# Minibinder substitutions against a DUF1436 domain-containing protein

The target is a DUF1436 domain-containing protein from Alphaproteobacteria.

Target sequence: MSFEKALAQLKAQNARKPKPPAPPPPKERKEATVDAFRHFTHVFSQAVYGAAYGDPKGYTEYLDPSPTNADLGRALRAALAASRFITPDHPEWDAVVRPPTADEIRARENDLKRRAGVKTNKALYNGVGSVAVTLRDGQIELRPLRYLGRGAWEGIRGHEPIRLPESVSDTELGDAVTAAIEISRNS

Starting binder, the initial reference: MSEEVFLKHNGFTLDIEVNEPDPGNIFSLELFIENLESEIKENPDSPSAILLLEKLKEVRERLQ

Predicted structure:
Amino acid sequence: MSFEKALAQLKAQNARKPKPPAPPPPKERKEATVDAFRHFTHVFSQAVYGAAYGDPKGYTEYLDPSPTNADLGRALRAALAASRFITPDHPEWDAVVRPPTADEIRARENDLKRRAGVKTNKALYNGVGSVAVTLRDGQIELRPLRYLGRGAWEGIRGHEPIRLPESVSDTELGDAVTAAIEISRNS
Amino acid sequence: MSEEVFLKHNGFTLDIEVNEPDPGNIFSLELFIENLESEIKENPDSPSAILLLEKLKEVRERLQ
């Protein structure tokens, strides 16, 4: 069953029920991801409503495998600036606030493998690190993630997120992200 | 005591503070659960998806 079919079934079920009072909306924030592959560093923005989602119109940049801290901070700040809060009344709600389809996942991984010059997901993800980045209330949080295989990640037990004021320089931000990548790779 | 569940799967990122949940996260939790159930149905050999689903079902129980 495709995601689009499953989502349509959920919407139809909700349309048949009496409508309860709407819950308060989730709080706004900005989200971006830094995926550090051996072959390049991938920085991209996410759309947000409760969770974070892929954004087809979002910011994406592919950097050197070991970018300078200034370049990393610049790219990440651009990704955070592009992050969009998408509410149910937004015209793109149905297109954006959803899990990716199997075809979209495959297409993304194929593009990453092509850019990396590798033929397998195993080769692509070998040595990968990932950092989830949240901007909220003037604070940037960097959360290094532990890889579970097959595109799954979790927070690292016993590691608090690195917190920075939004006002830090690109170089300071990049330095913190580089440290978070190292934590992720060694988890 | 703070208890945070942070998961990322296929570009889908969920962060729930179990003891002080964001009210909007219930929508996202249910969507994440349905996505994992669909993945397991199509690919039963996915230990990470099974583990994430079990964890999220426990979180759902605690939020109800």

All structures and outcomes here are computed predictions, not laboratory measurements.

Mutant 1. F27I+K55N replaces binder Phe27, which rests against target Tyr49 and Trp93, and binder Lys55, which forms a salt bridge with target Glu154. In our computational screen, the pair is predicted to weaken binding. No reliable bound structure emerges, so lost aromatic packing and the missing charge are only possible causes.

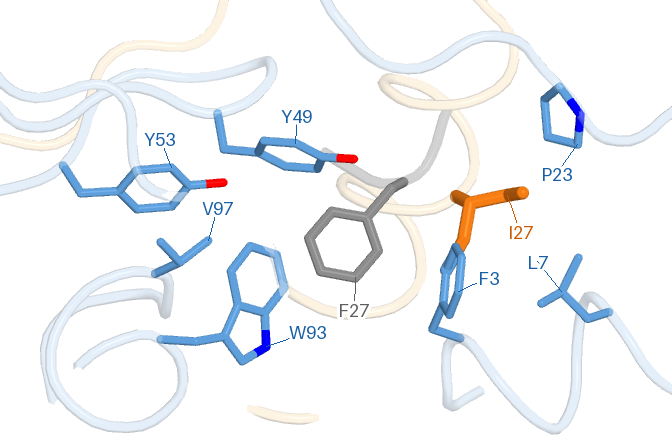
F27I near target Tyr49 and Trp93, with the old side chain gray, the new one orange and target residues blue. Only one of the repeated predictions is pictured each time, with dashes for its possible hydrogen bonds; only those that persist from model to model count as bonds in the text.

Mutant 2. S28M+S46D changes binder Ser28, which hydrogen-bonds to target Tyr53 and the backbone of Tyr49 and Ala51, and binder Ser46, which grazes target Arg150. Relative to the reference, predicted affinity falls. The mutant cannot be placed with confidence, but methionine is probably too bulky for the serine's niche and cannot replace its hydroxyl.

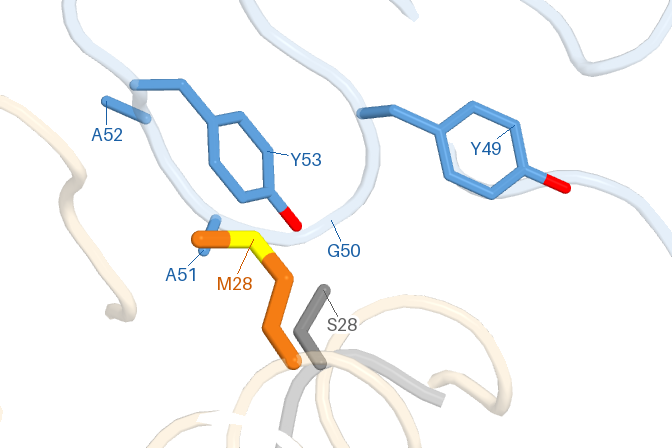
S28M laid onto the reference pose, beside target Tyr49, Ala51 and Tyr53.

Mutant 3. F12E+D22V alters binder Phe12, which lies against target Tyr53, and binder Asp22, which touches target Pro26 and hydrogen-bonds to the Lys27 backbone. The computed verdict is destabilizing for binding. Glu12 contacts target Tyr53 and Pro100, a largely nonpolar setting that may suit a charge poorly, while Val22 finds no lasting partner.

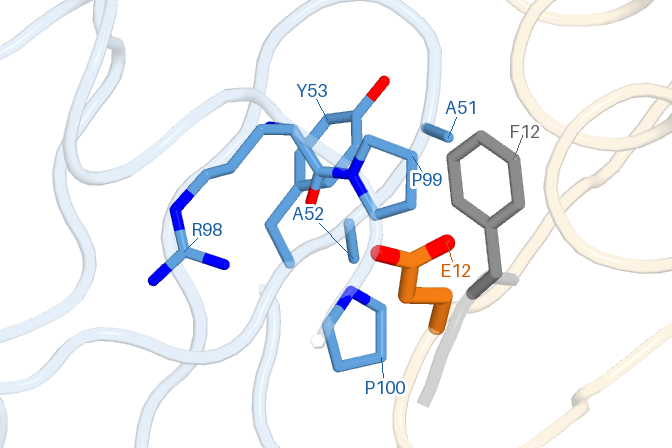
F12E beside target Tyr53, Pro99 and Pro100.

Mutant 4. Here F6Y+N10D is examined. Binder Phe6 packs against target Ala132, Arg143 and Leu145, and binder Asn10 against target Ile105. Their backbones pair with target Gly155 and Gly151, respectively. Predicted binding is essentially unaffected, and the reference stays. Both new residues keep these contacts, which may explain the tie, although Asp10 sits near the like-charged target Glu109.

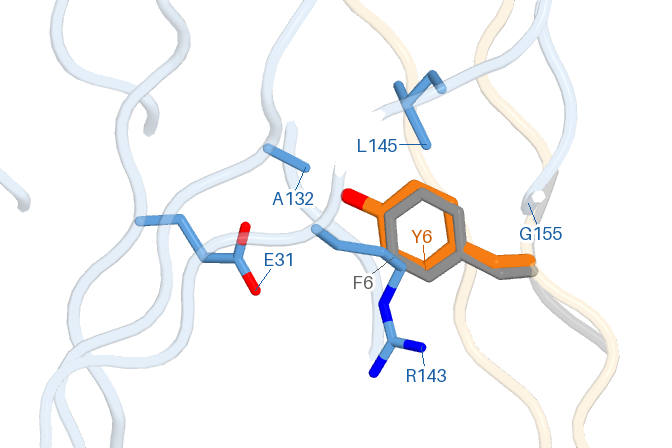
F6Y beside target Ala132, Arg143 and Leu145.

Mutant 5. F6E+N25Q removes the same binder ring from target Ala132, Arg143 and Leu145, and lengthens binder Asn25, which skims target Gly50 and Ala51. The screen predicts stronger binding, and this mutant becomes the reference. Glu6 gives up target Ala132 but adds a salt bridge to Arg143, while Gln25 settles against target Gly50. The charge pair is a plausible cause, though either substitution could contribute.

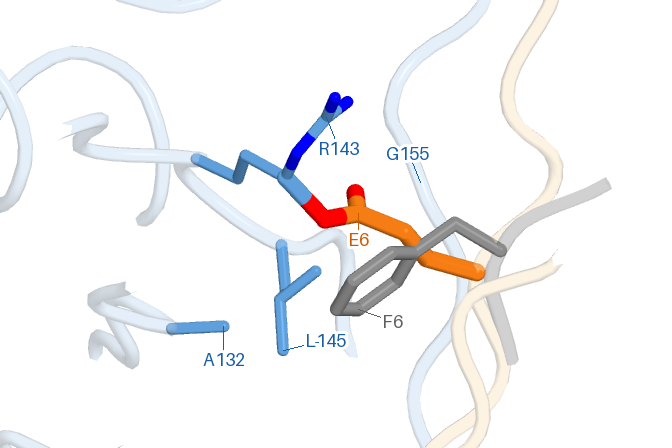
F6E beside target Arg143, Leu145 and Gly155.

Mutant 6. G11N+N43Y changes two binder loop residues: Gly11, whose backbone hydrogen-bonds to target Gln46, and Asn43, which has no persistent contact. Modelled affinity rises above the reference, and both substitutions are carried forward. Asn11 keeps that bond, packs against target Phe44 and Gly54, and pairs with the Gly54 backbone. Tyr43 reaches target Ala102. Both appear to recruit previously unused surface.

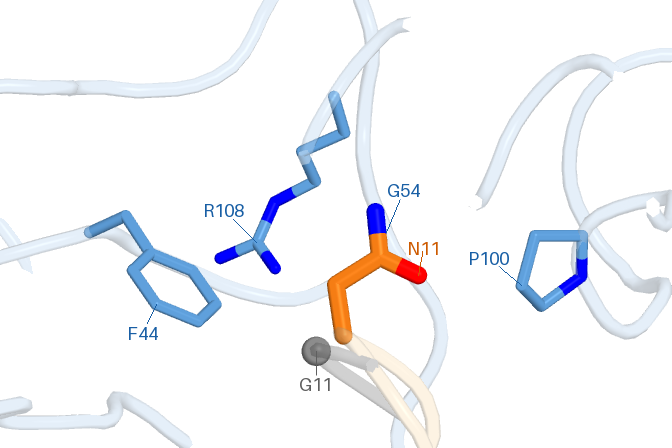
G11N beside target Phe44, Gly54 and Arg108.

Mutant 7. E6Y+S48Y puts tyrosines in place of binder Glu6, salt-bridged to target Arg143, and binder Ser48, which touches target Arg150. The prediction classes this as destabilizing for binding. Tyr6 regains target Ala132, and Tyr48 spreads over target Leu148, Arg150 and Ala152. However, binder positions 6 and 15 both lose their salt bridges to target Arg143, which the added packing apparently cannot offset.

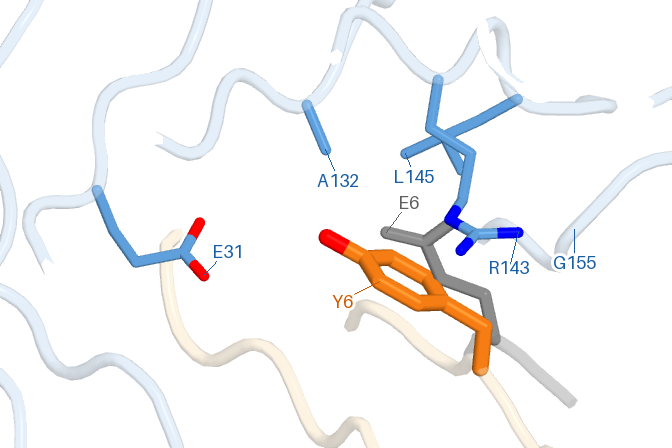
E6Y beside target Ala132, Arg143 and Leu145.

Mutant 8. N10D+L31Q concerns binder Asn10, now against target Pro100, Ile105 and Arg108, and binder Leu31, against target Lys17, Pro18, Tyr53 and Pro99. Predicted binding is enhanced, making this the reference. Asp10 forms a salt bridge with target Arg108, and Gln31 hydrogen-bonds to target Tyr53 and the Val97 backbone. N10D was part of a neutral pair in mutant 4, before position 10 touched Arg108, so the gain may reflect its new surroundings, Gln31, or both.

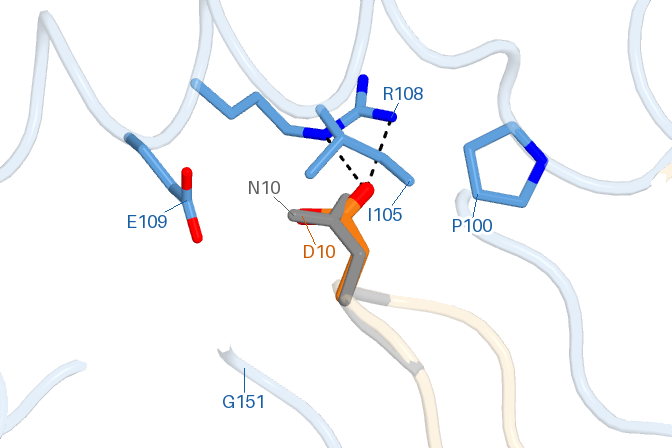
N10D beside target Pro100, Ile105, Arg108 and Glu109.

Mutant 9. In K8R+P23D, binder Lys8 starts with a salt bridge to target Asp35, a hydrogen bond to Ser130 and packing against Leu145 and Trp153. Binder Pro23 lies along target Pro23 to Pro25. Our screen predicts strengthened binding, and both substitutions are kept. Arg8 reproduces the lysine's contacts, while Asp23 makes a backbone hydrogen bond with target Pro24. Replacing proline frees a backbone NH, which may enable that bond; the arginine's share is unresolved.

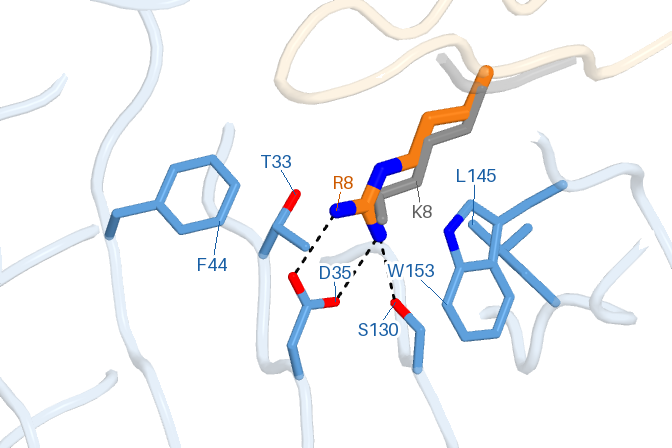
K8R beside target Asp35, Ser130, Leu145 and Trp153.

Mutant 10. T13R+N35M replaces binder Thr13, backbone-paired with target Ala52, and binder Asn35, which touches target Pro99 and hydrogen-bonds to the Pro100 backbone. Against the reference, computed affinity drops sharply. Arg13 gains a salt bridge to target Glu31 and hydrogen bonds to Thr33 and Gln46, but approaches the positive Arg143. The binder shifts, and Met35 meets target Phe3 instead of the prolines. Repulsion or the lost Asn35 anchor could be responsible.

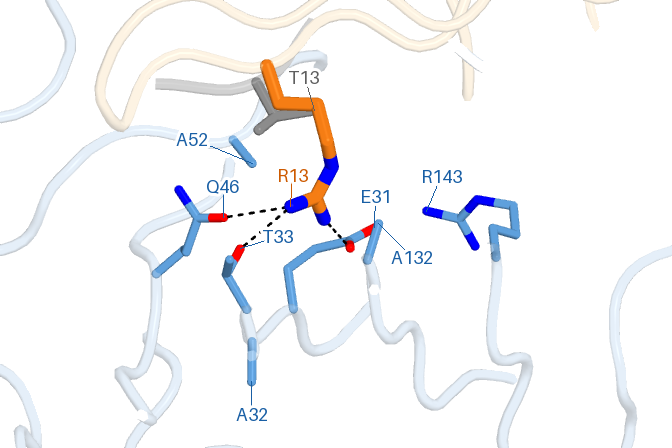
T13R beside target Glu31, Thr33, Gln46 and Arg143.

Mutant 11. F12Y+P21S modifies binder Phe12, nestled among target Ala51, Tyr53, Pro99 and Pro100, and binder Pro21, which brushes target Pro23 and Pro24. The predicted verdict is strongly destabilizing for binding. Tyr12 keeps the same neighbours, Ser21 has no stable contact, and some packing is lost elsewhere. These contacts do not explain so large a drop.

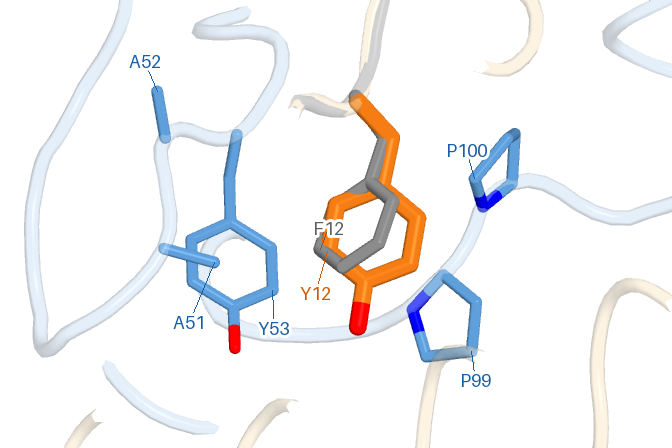
F12Y among target Ala51, Tyr53, Pro99 and Pro100.

Mutant 12. Here E6D+F27L shrinks binder Glu6, the partner of target Arg143, and binder Phe27, which spans target Tyr49 and Trp93. Modelled binding is diminished. Asp6 preserves the salt bridge, whereas Leu27 retains only target Trp93. Together with mutant 1, this suggests that position 27 prefers an aromatic ring, though neither mutant isolates it.

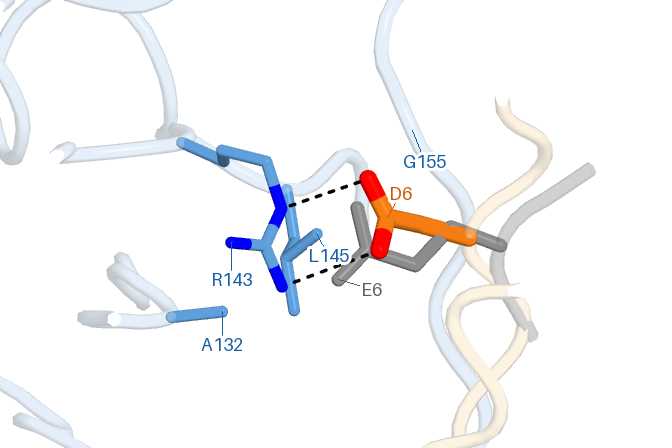
E6D beside target Arg143, Leu145 and Gly155.

Mutant 13. Q25L+F32M changes binder Gln25 and Phe32, which have only glancing contact with target Gly50 and Pro99, respectively. The screen predicts much weaker binding. The new side chains remain just as peripheral, so their own contacts offer no explanation. The effect may be indirect, since binder Asp10 loses packing with target Arg108, and binder Phe27 with target Tyr49.

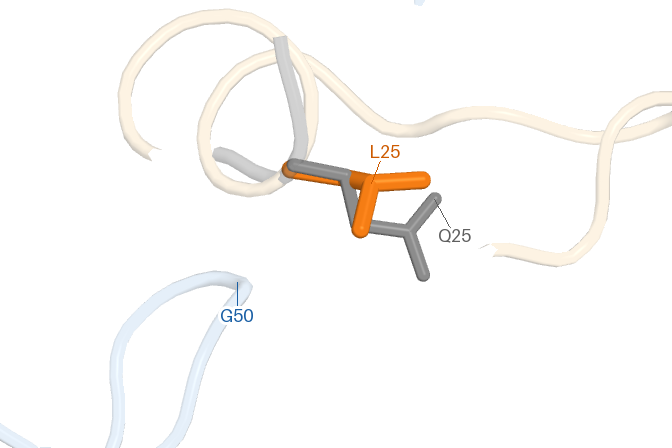
Q25L beside target Gly50.

Mutant 14. T13S+S38E alters binder Thr13, backbone-bonded to target Ala52, and binder Ser38, which has no regular target partner. Predicted affinity stays about level with the reference, which is retained. Ser13 keeps the backbone bond and Glu38 remains unengaged. Position 13 thus seems to tolerate another small side chain, in contrast to the arginine of mutant 10.

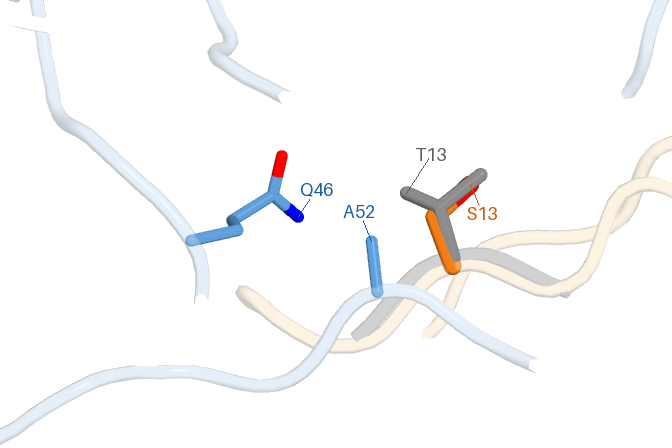
T13S beside target Gln46 and Ala52.

Mutant 15. L7E+L14F replaces a leucine on each binder strand: Leu7 against target Glu154, and Leu14 against target Ala51. The computed effect on binding is strongly destabilizing, and no trustworthy pose results. Glu7 might repel target Glu154, or the larger Phe14 might crowd its surroundings.

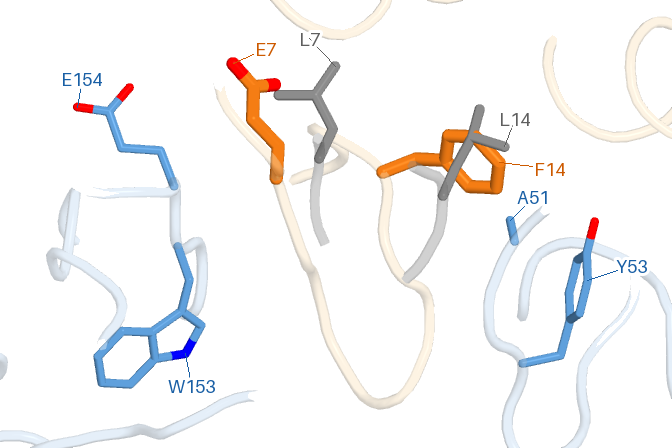
L7E+L14F near target Ala51, Tyr53, Trp153 and Glu154.

Mutant 16. D22E+N35D involves binder Asp22, which lies along target Pro24 to Pro26, and binder Asn35, which holds target Pro99 and the Pro100 backbone. Predicted binding is greatly diminished. The binder moves, and neither new residue keeps a steady contact. Aspartate lacks the amide that can donate to a backbone carbonyl, as does the methionine of mutant 10, so the two may share a cause.

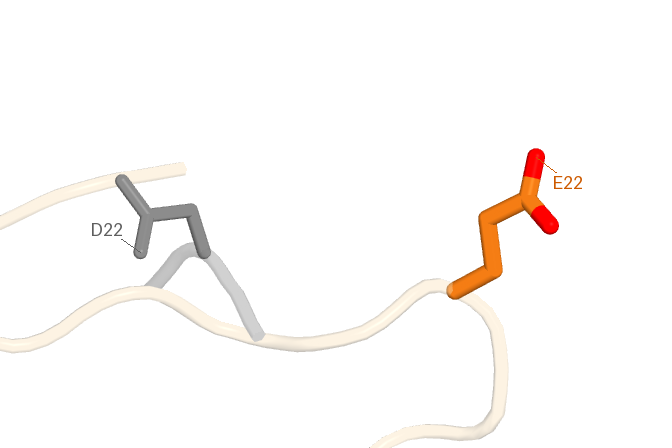
D22E with the reference binder laid onto the mutant's pose and no target residue near enough to draw.

Mutant 17. E6R+D15W replaces binder Glu6 and Asp15, both salt-bridged to target Arg143. In our screen, the pair is predicted to weaken binding greatly. Arg6 pairs with target Glu31 but sits near the positive Arg29 and Arg143. Trp15 covers target Arg29, Glu31, Val48 and Gly50 to Ala52. Neither this packing nor a new bridge from binder Glu4 to target Arg143 seems to compensate for the lost acids.

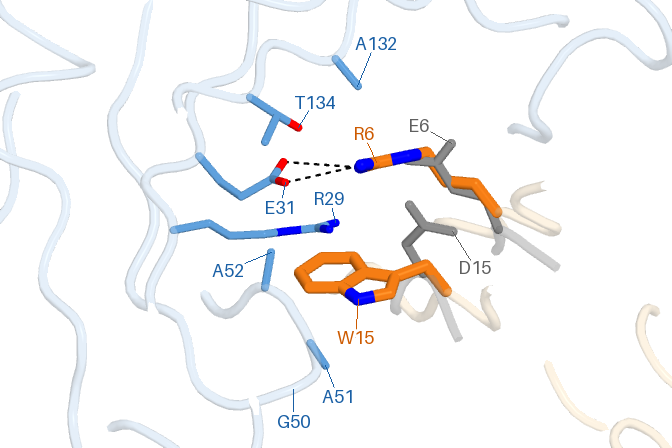
E6R+D15W near target Arg29, Glu31, Ala51 and Ala132.

Mutant 18. E39D+S48E changes binder Glu39, against target Ala102, and binder Ser48, against target Arg150. Expected affinity remains near baseline, so the reference stands. Asp39 hydrogen-bonds to the target Ala102 backbone, and Glu48 forms a salt bridge with target Arg150. Repulsion may cancel these gains, as binder Asp15 nears target Glu141 and binder Glu42 nears target Asp103.

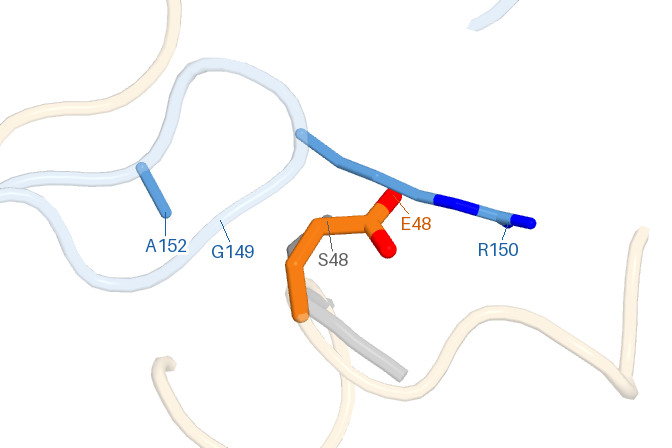
S48E beside target Gly149, Arg150 and Ala152.

The best design overall is mutant 9, which carries F6E+K8R+N10D+G11N+P23D+N25Q+L31Q+N43Y. It is predicted to bind far better than the starting binder, with a confidently modelled interface.

Final sequence: MSEEVELRHDNFTLDIEVNEPDDGQIFSLEQFIENLESEIKEYPDSPSAILLLEKLKEVRERLQ

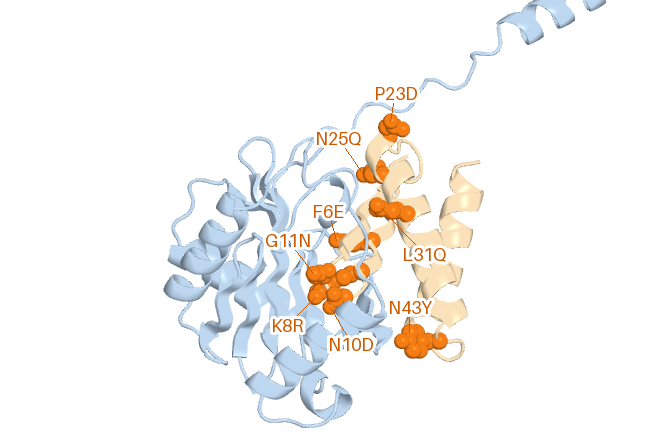
The final complex, with the target pale blue, the binder pale orange and side chains that differ from the start as orange spheres.

The predictions favor a binder hairpin whose backbone pairs with target Gly151, Trp153 and Gly155 on one side, and Ala52 and Gly54 on the other. Because substitutions came in pairs, individual side-chain preferences are inferences. The favored pattern has acids at binder positions 6 and 15 for target Arg143, an acid at 10 for target Arg108, and a long basic residue at 8 for target Asp35. It also includes binder Asn11, Phe12, a small residue at 13 and leucines at 7 and 14.

Along the first helix, the predictions favor an aromatic residue at 27 for target Tyr49 and Trp93, and hydrogen bonds from binder Asp23, Ser28, Gln31 and Asn35 to the target backbone. Beyond it, binder Tyr43 meets target Ala102 and Asp103, and binder Lys55 pairs with target Glu154. The predictions disfavor positive charge near target Arg143, bulk at binder position 28 and loss of the amide at 35. They also argue against assuming that extra packing helps, or that conservative or peripheral substitutions are harmless.